Q: What is the target, and where is its site?

A: It is a barstar (barnase inhibitor) domain-containing protein from Veillonella rodentium, possibly just one domain of it. The site is mostly helical, with many acidic side chains beside a few aromatic and aliphatic ones.

Q: The target sequence is: MVHNKFIILSEVGCKSEVGILEKRHLFKAIIDGSKINSKEDLFQSLAQAFFFPSKVVLWSQFEDYLRDLSWLNTYDGYILIVKHFNDMFLDNPSLKVDFIDSFSNYILPFWEEEVINVVVNGISKLFYVYATE

The starting design, an 89-residue minibinder, is: MTIFERFRALTEELREDAPPAKILEIVRIIREAPHKNDEDVAFDLLFLYRVLHLAKKSLRRGGNPKEYKALIKETKEAIKVLRRRLFGN

Predicted starting complex, target first:
Amino acid sequence: MVHNKFIILSEVGCKSEVGILEKRHLFKAIIDGSKINSKEDLFQSLAQAFFFPSKVVLWSQFEDYLRDLSWLNTYDGYILIVKHFNDMFLDNPSLKVDFIDSFSNYILPFWEEEVINVVVNGISKLFYVYATE
Amino acid sequence: MTIFERFRALTEELREDAPPAKILEIVRIIREAPHKNDEDVAFDLLFLYRVLHLAKKSLRRGGNPKEYKALIKETKEAIKVLRRRLFGN
């Protein structure tokens, strides 16, 4: 069974983790936390990094896209790297909590287990989030 | 249209500020409704997981514990029931 994780770590630690995974066919998305201080910044960054098929204007819309990813279905799994995590949502700390919550408690568990139960022929996939500084 | 596209189109109004009592009524209806096929079960499971996520979030943000704990409990039970139906009974 896949065990998905959200980890806060150093840039060096992230390179080591990603290096171990390079043998796998994984989609890698990168967003820059220093450029994210509003919901709209997050939505735009995620839409660009994951190639969302439509504009996102609601928090639930990006969550739903990340629980779909059918336009990236040829990958064995996904990695999200959040650079400059300490700078993310500096003026909106509750949004940072919401971001962690959305991934840790809704998106990552979907790919770890829920997908098997709600998608015909659903297959669990690796989804790691590395929040670096 | 995929199940995810349908889900996004139909659940746009389910917001964090929806009254928990109204959501609980919907959860109870889903639990008791006869489902016609696996796609209907799967669709309602996606909805129930969303309800569970939002209810837990609201509880953490200081929502009324009695209301949200009840919603969480009933939603978990509905998920359990529907997962049994999806496994080919």

How do they meet?

A: The binder's helix 1 lies against target Gln61, Asp64 and Asp68, while helix 3 runs from target Val118 past Tyr106 to Asp98. Helix 4 reaches target Asn117. All structures and effects on binding described here come from computation, not experiment. Each candidate is compared with the reference, the best design so far.

Q: What does the swap p.Arg83Lys do in binder helix 4?

A: It outperforms the start in silico and becomes the reference. Arg83 only rests against target Asn117; lysine keeps that contact and adds a salt bridge to target Glu113, perhaps because its shorter side chain places the charge better. Binder Tyr49 and Arg50 also gain hydrogen bonds to target Asn117 and Tyr106, respectively, and binder Leu86 meets Asn117.

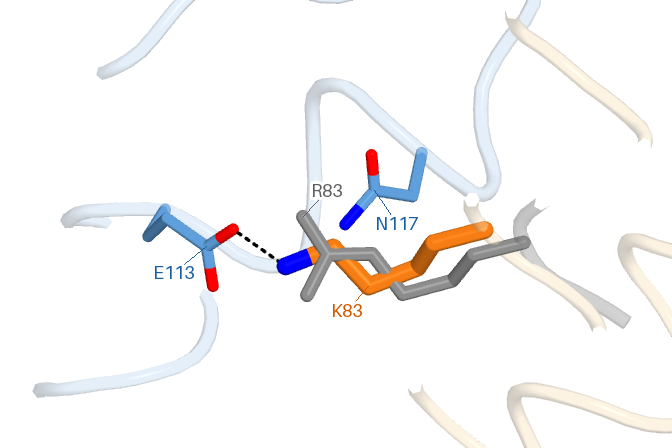
The p.Arg83Lys swap near target Glu113 and Asn117, with the old side chain gray, the new one orange and target residues blue. The close-ups each come from a single predicted structure, whose polar contacts are dashed; the description keeps to bonds found in a majority of the models.

Q: And p.Lys57Arg, in helix 3?

A: This is predicted to be damaging, so Lys57 stays. Lysine lies against target Asp98, whereas arginine forms a salt bridge with Glu63 and a hydrogen bond with Ser102. Meanwhile, binder Arg50 trades its hydrogen bond to target Tyr106 for one to Ser60. The longer side chain may disturb its neighbours' arrangement.

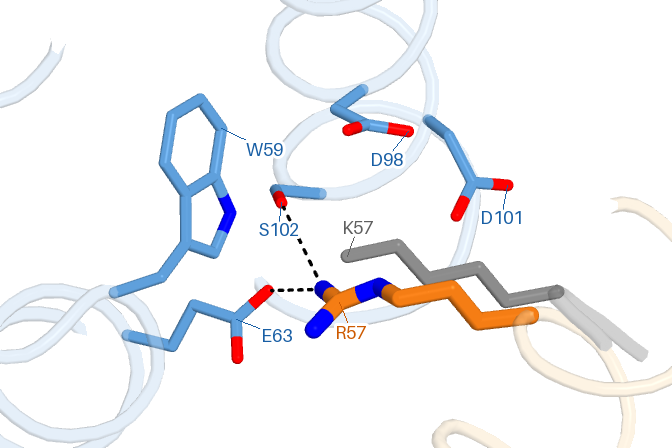
The p.Lys57Arg swap with target Trp59, Glu63, Asp98, Asp101 and Ser102.

Q: What about p.Glu13Leu, in helix 1?

A: It underperforms by a wide margin in silico and is dropped. Glu13 has no lasting contact with the target, yet with leucine the binder cannot be placed reliably. The contacts do not explain this.

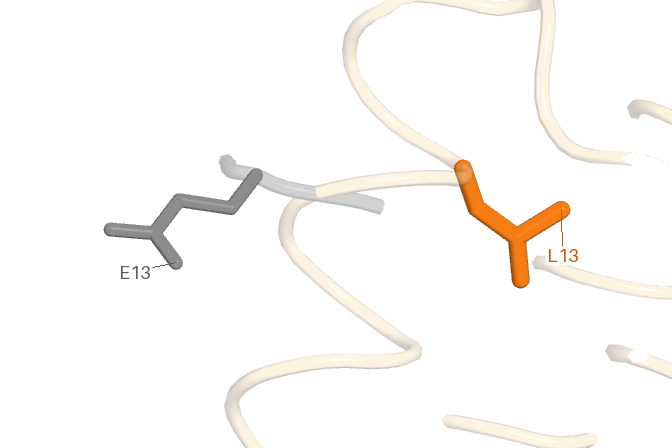
The p.Glu13Leu variant laid onto the earlier pose, with no target residue near enough to draw.

Q: Suppose p.Phe7His in helix 1 accompanies p.Lys57Arg?

A: The pair is expected to reduce affinity, and neither is kept. Histidine, like phenylalanine, only grazes target Asp64. Arg57 again leaves target Asp98 for Glu63 and Ser102, and binder Arg50 again loses its bond to target Tyr106, echoing the arginine swap alone.

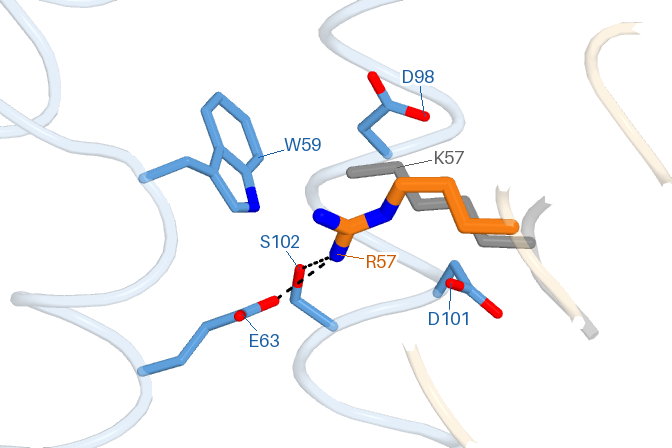
The p.Lys57Arg swap in this pair, beside target Trp59, Glu63, Asp98, Asp101 and Ser102.

Q: How does p.Glu77Lys fare in helix 4?

A: It is predicted to be tolerated, with about the same result as the reference, which stays. Neither side chain engages the target consistently, so the reversed charge probably sits too far from the acidic site to matter.

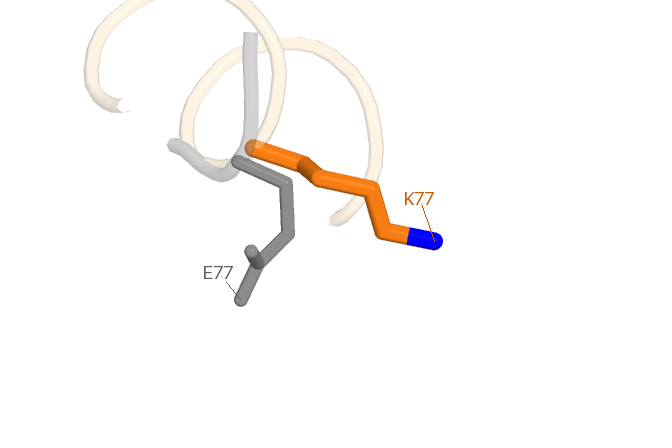
The p.Glu77Lys swap, with no target residue within drawing range.

Q: What happens with p.Phe7His plus p.Leu54Gln in helix 3?

A: Together they are predicted to be advantageous, and both enter the reference. His7 now sits against target Asp64 and hydrogen-bonds to it, which a phenylalanine ring cannot do. Position 54 has no stable target contact before or after, but binder Arg50 gains a salt bridge to target Glu63 and settles against Ser60, bonding to its backbone. A more polar environment may suit this acidic patch, though neither swap can be credited alone.

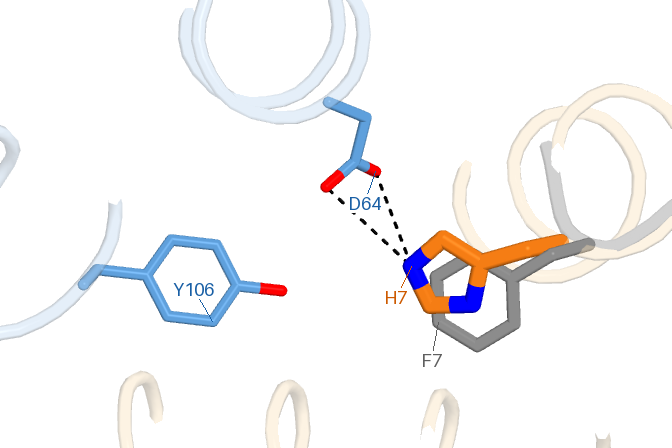
The p.Phe7His swap with target Asp64 and Tyr106.

Q: Next, p.Ile29Lys in helix 2 with p.Lys57Arg?

A: This candidate underperforms in silico and is set aside. Position 29 stays clear of the target. Arg57 goes well beyond lysine's contact with target Asp98, forming salt bridges to Glu63, Asp98 and Asp101 and hydrogen bonds to Ser102 and the Asp98 backbone. However, binder His7 and Thr11 lose their hydrogen bonds to target Asp64, so the local gain may come at helix 1's expense.

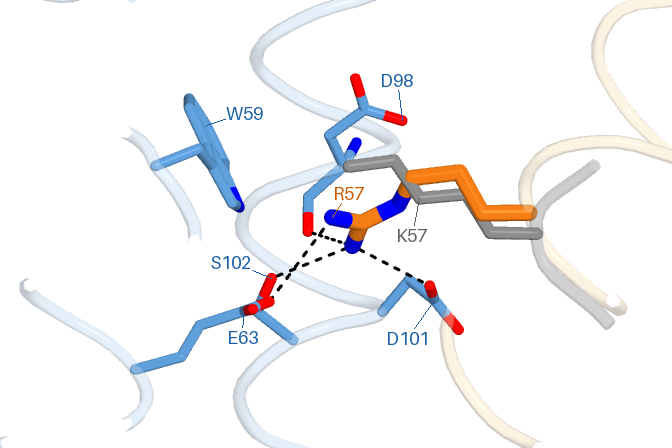
The p.Lys57Arg swap among target Trp59, Glu63, Asp98, Asp101 and Ser102.

Q: And p.Thr11Ile in helix 1 with p.Lys57Ile?

A: They are expected to reduce affinity sharply, and the reference stands. Isoleucine lacks the hydroxyl with which Thr11 bonds to target Asp64, and merely brushes it and Ser60. Ile57 gives up target Asp98 and hardly reaches Asp101. Binder His7 and Arg50 also lose polar links to Asp64. Both swaps put hydrocarbon beside carboxylates, so either could be responsible.

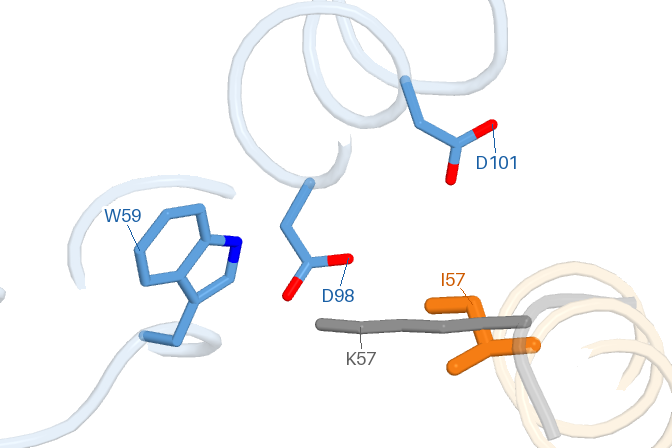
The p.Lys57Ile swap with target Trp59, Asp98 and Asp101.

Q: What of p.Ile3Thr in helix 1 and p.Lys83Tyr?

A: The combination is predicted to be very damaging and is discarded. Tyr83 keeps contact with target Asn117 and adds a hydrogen bond, but being neutral it forfeits the Glu113 salt bridge. Thr3 loses isoleucine's faint touch on target Val118. Binder Phe4 also leaves target Phe110 and Val119, and binder Arg8 leaves Tyr65, suggesting that helix 1 loosens.

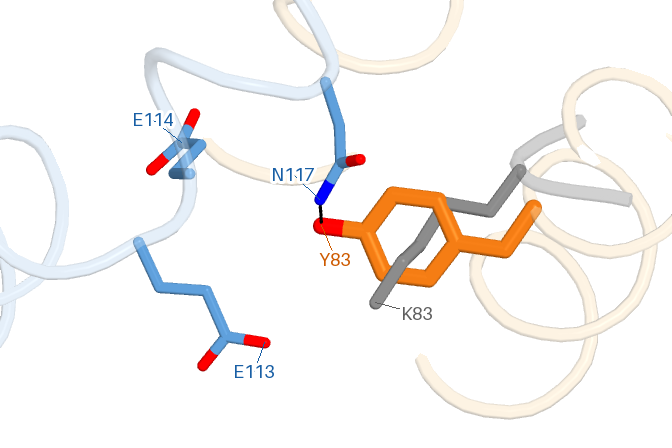
The p.Lys83Tyr swap with target Glu113, Glu114 and Asn117.

Q: How about p.Tyr49Leu and p.Arg50Lys, adjacent in helix 3?

A: They underperform badly in silico, so neither is retained. Leu49 meets target Val118 instead of Glu114 and Asn117. Arg50 links target Ser60, Glu63, Asp64 and Tyr106, but lysine holds only Asp64, plausibly because it lacks arginine's broad, flat hydrogen-bonding group. Binder His7 and Lys83 lose their polar bonds to the target too.

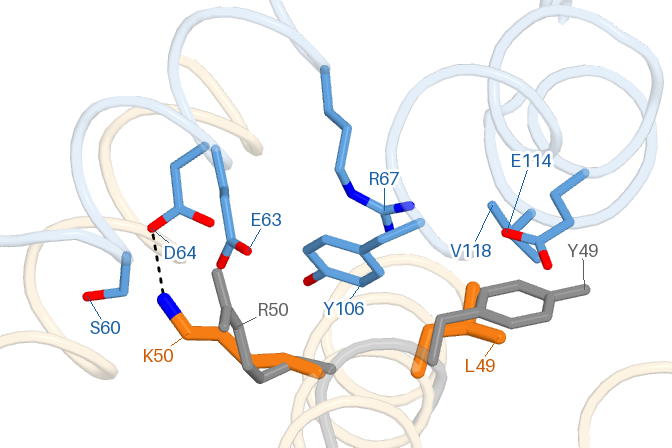
The p.Arg50Lys and p.Tyr49Leu swaps with target Ser60, Glu63, Asp64, Arg67, Tyr106, Glu114 and Val118.

Q: What does p.Lys57Arg do alone in the current reference?

A: It is expected to reduce affinity, and lysine remains. Arginine again extends from target Asp98 to Glu63, Asp101 and Ser102, while binder His7 lets go of target Asp64 and binder Arg50 loses the Ser60 backbone. With no other swap involved, this supports the inference that Arg57's bonds come at a cost elsewhere.

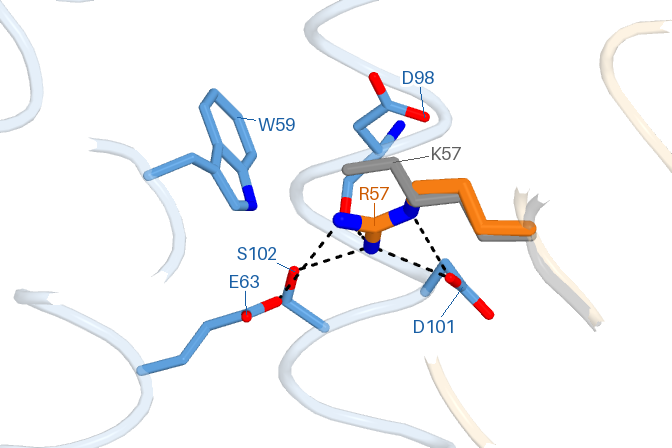
The lone p.Lys57Arg swap with target Trp59, Glu63, Asp98, Asp101 and Ser102.

Q: And p.Leu10Ala in helix 1 with p.Arg84Lys in helix 4?

A: These are expected to enhance affinity, and both join the reference. Neither position holds a steady target contact, before or after. An indirect effect on how the binder's helices sit is possible, but the contacts offer no explanation.

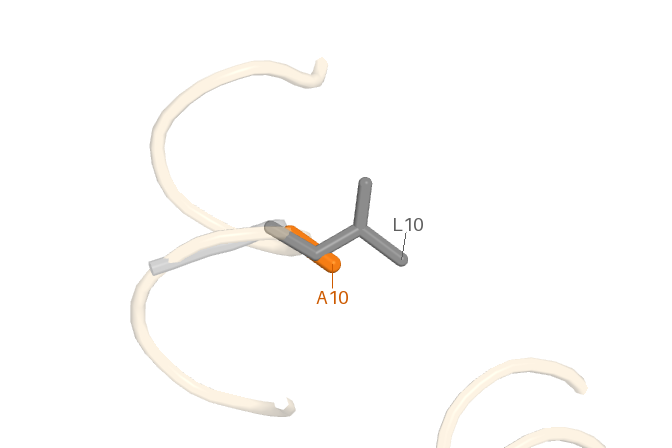
The p.Leu10Ala swap, with no target residue close enough to show.

Q: What follows from p.Thr11Ile with p.Tyr49Phe?

A: A large loss of affinity is predicted, and both are dropped. Phe49 lies against target Glu114 just as tyrosine does, but Ile11 loses threonine's hydrogen bond to target Asp64. Binder Arg8 stops resting on Asp64, and binder Arg50 leaves target Ser60. Suspicion falls on Ile11, though it never appears alone.

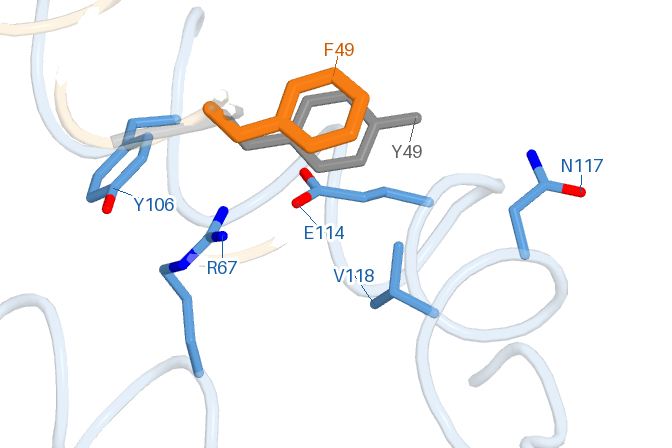
The p.Tyr49Phe swap with target Arg67, Tyr106, Glu114, Asn117 and Val118.

Q: And p.Leu45Ser with p.Tyr49Lys, both in helix 3?

A: This candidate is predicted to be severely damaging and is not kept. In the reference, Leu45 covers target Val118 and Tyr49 lies along Glu114; with the swaps, no dependable binding pose emerges. Replacing both with polar side chains probably removes too much nonpolar packing.

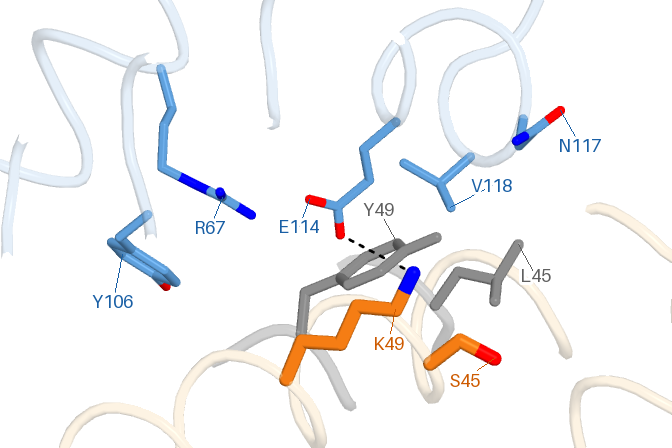
The p.Tyr49Lys and p.Leu45Ser swaps with target Arg67, Tyr106, Glu114, Asn117 and Val118.

Q: What about p.His7Phe and p.Glu12Arg in helix 1?

A: The pair underperforms in silico, leaving the reference unchanged. Phe7 still touches target Asp64 but cannot hydrogen-bond to it, and Arg12 loses glutamate's bond to target Gln61. Binder Arg50 also parts from target Ser60 and Glu63. That fits a role for His7 in supporting Arg50, without isolating it.

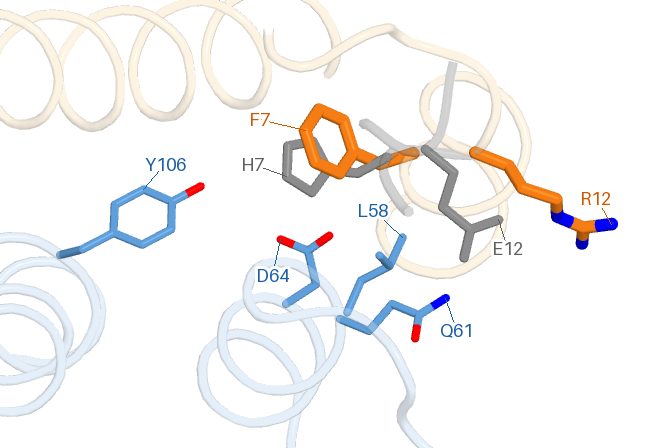
The p.His7Phe and p.Glu12Arg swaps with target Leu58, Gln61, Asp64 and Tyr106.

Q: How do p.Leu46Arg in helix 3 and p.Phe87Leu in helix 4 fare?

A: They are expected to reduce affinity greatly and are not adopted. Arg46 keeps leucine's contact with target Val118 and reaches Phe110, but brings its charge close to target Arg67, which likely repels it. Leu87 loses phenylalanine's contact with target Asn117. Binder Phe4 and His7 also slip off target Asp68 and Asp64, respectively.

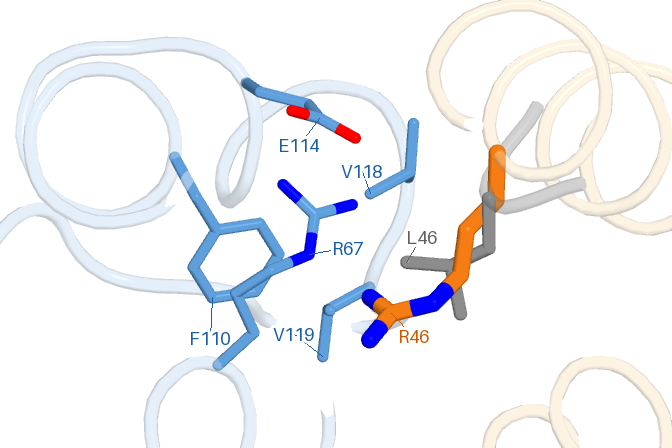
The p.Leu46Arg swap with target Arg67, Phe110, Glu114, Val118 and Val119.

Q: Which design is best overall?

A: The one carrying p.Phe7His, p.Leu10Ala, p.Leu54Gln, p.Arg83Lys and p.Arg84Lys. It far outperforms the start in silico, and its interface is predicted with confidence.

Its sequence is: MTIFERHRAATEELREDAPPAKILEIVRIIREAPHKNDEDVAFDLLFLYRVLHQAKKSLRRGGNPKEYKALIKETKEAIKVLKKRLFGN

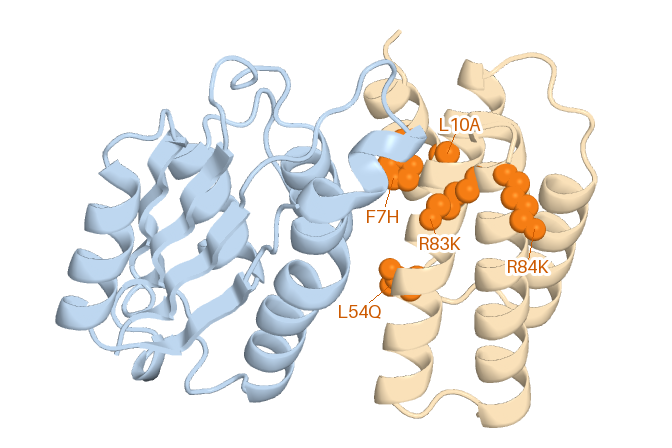
The final complex, with the target pale blue, the binder pale orange and side chains that differ from the start as orange spheres.

Q: What does this target want from a binder?

A: The predictions favor a polar network around target Asp64, supplied by binder His7, Arg8, Thr11 and Arg50, with Arg50 also reaching target Ser60, Glu63 and Tyr106. Alongside it, binder Glu12 bonds to target Gln61 and binder His53 to Glu63.

They favor nonpolar side chains on the hydrophobic patch: binder Phe4 on target Phe110 and Val119, and binder Ala42, Leu45 and Leu46 on Val118. Binder Tyr49 covers target Glu114, and binder Leu86 and Phe87 meet Asn117. Basic residues suit the outlying carboxylates, with binder Lys83 at target Glu113 and binder Lys57, Arg60 and Arg61 around Asp98 and Asp101.

They disfavor arginine at binder position 57, despite its extra bonds, and leucine at 13. Less certainly, since these swaps come in pairs, they disfavor isoleucine at 11 or 57, polar replacements at 45 and 49, lysine at 50, tyrosine at 83, and positive charge at 46 beside target Arg67.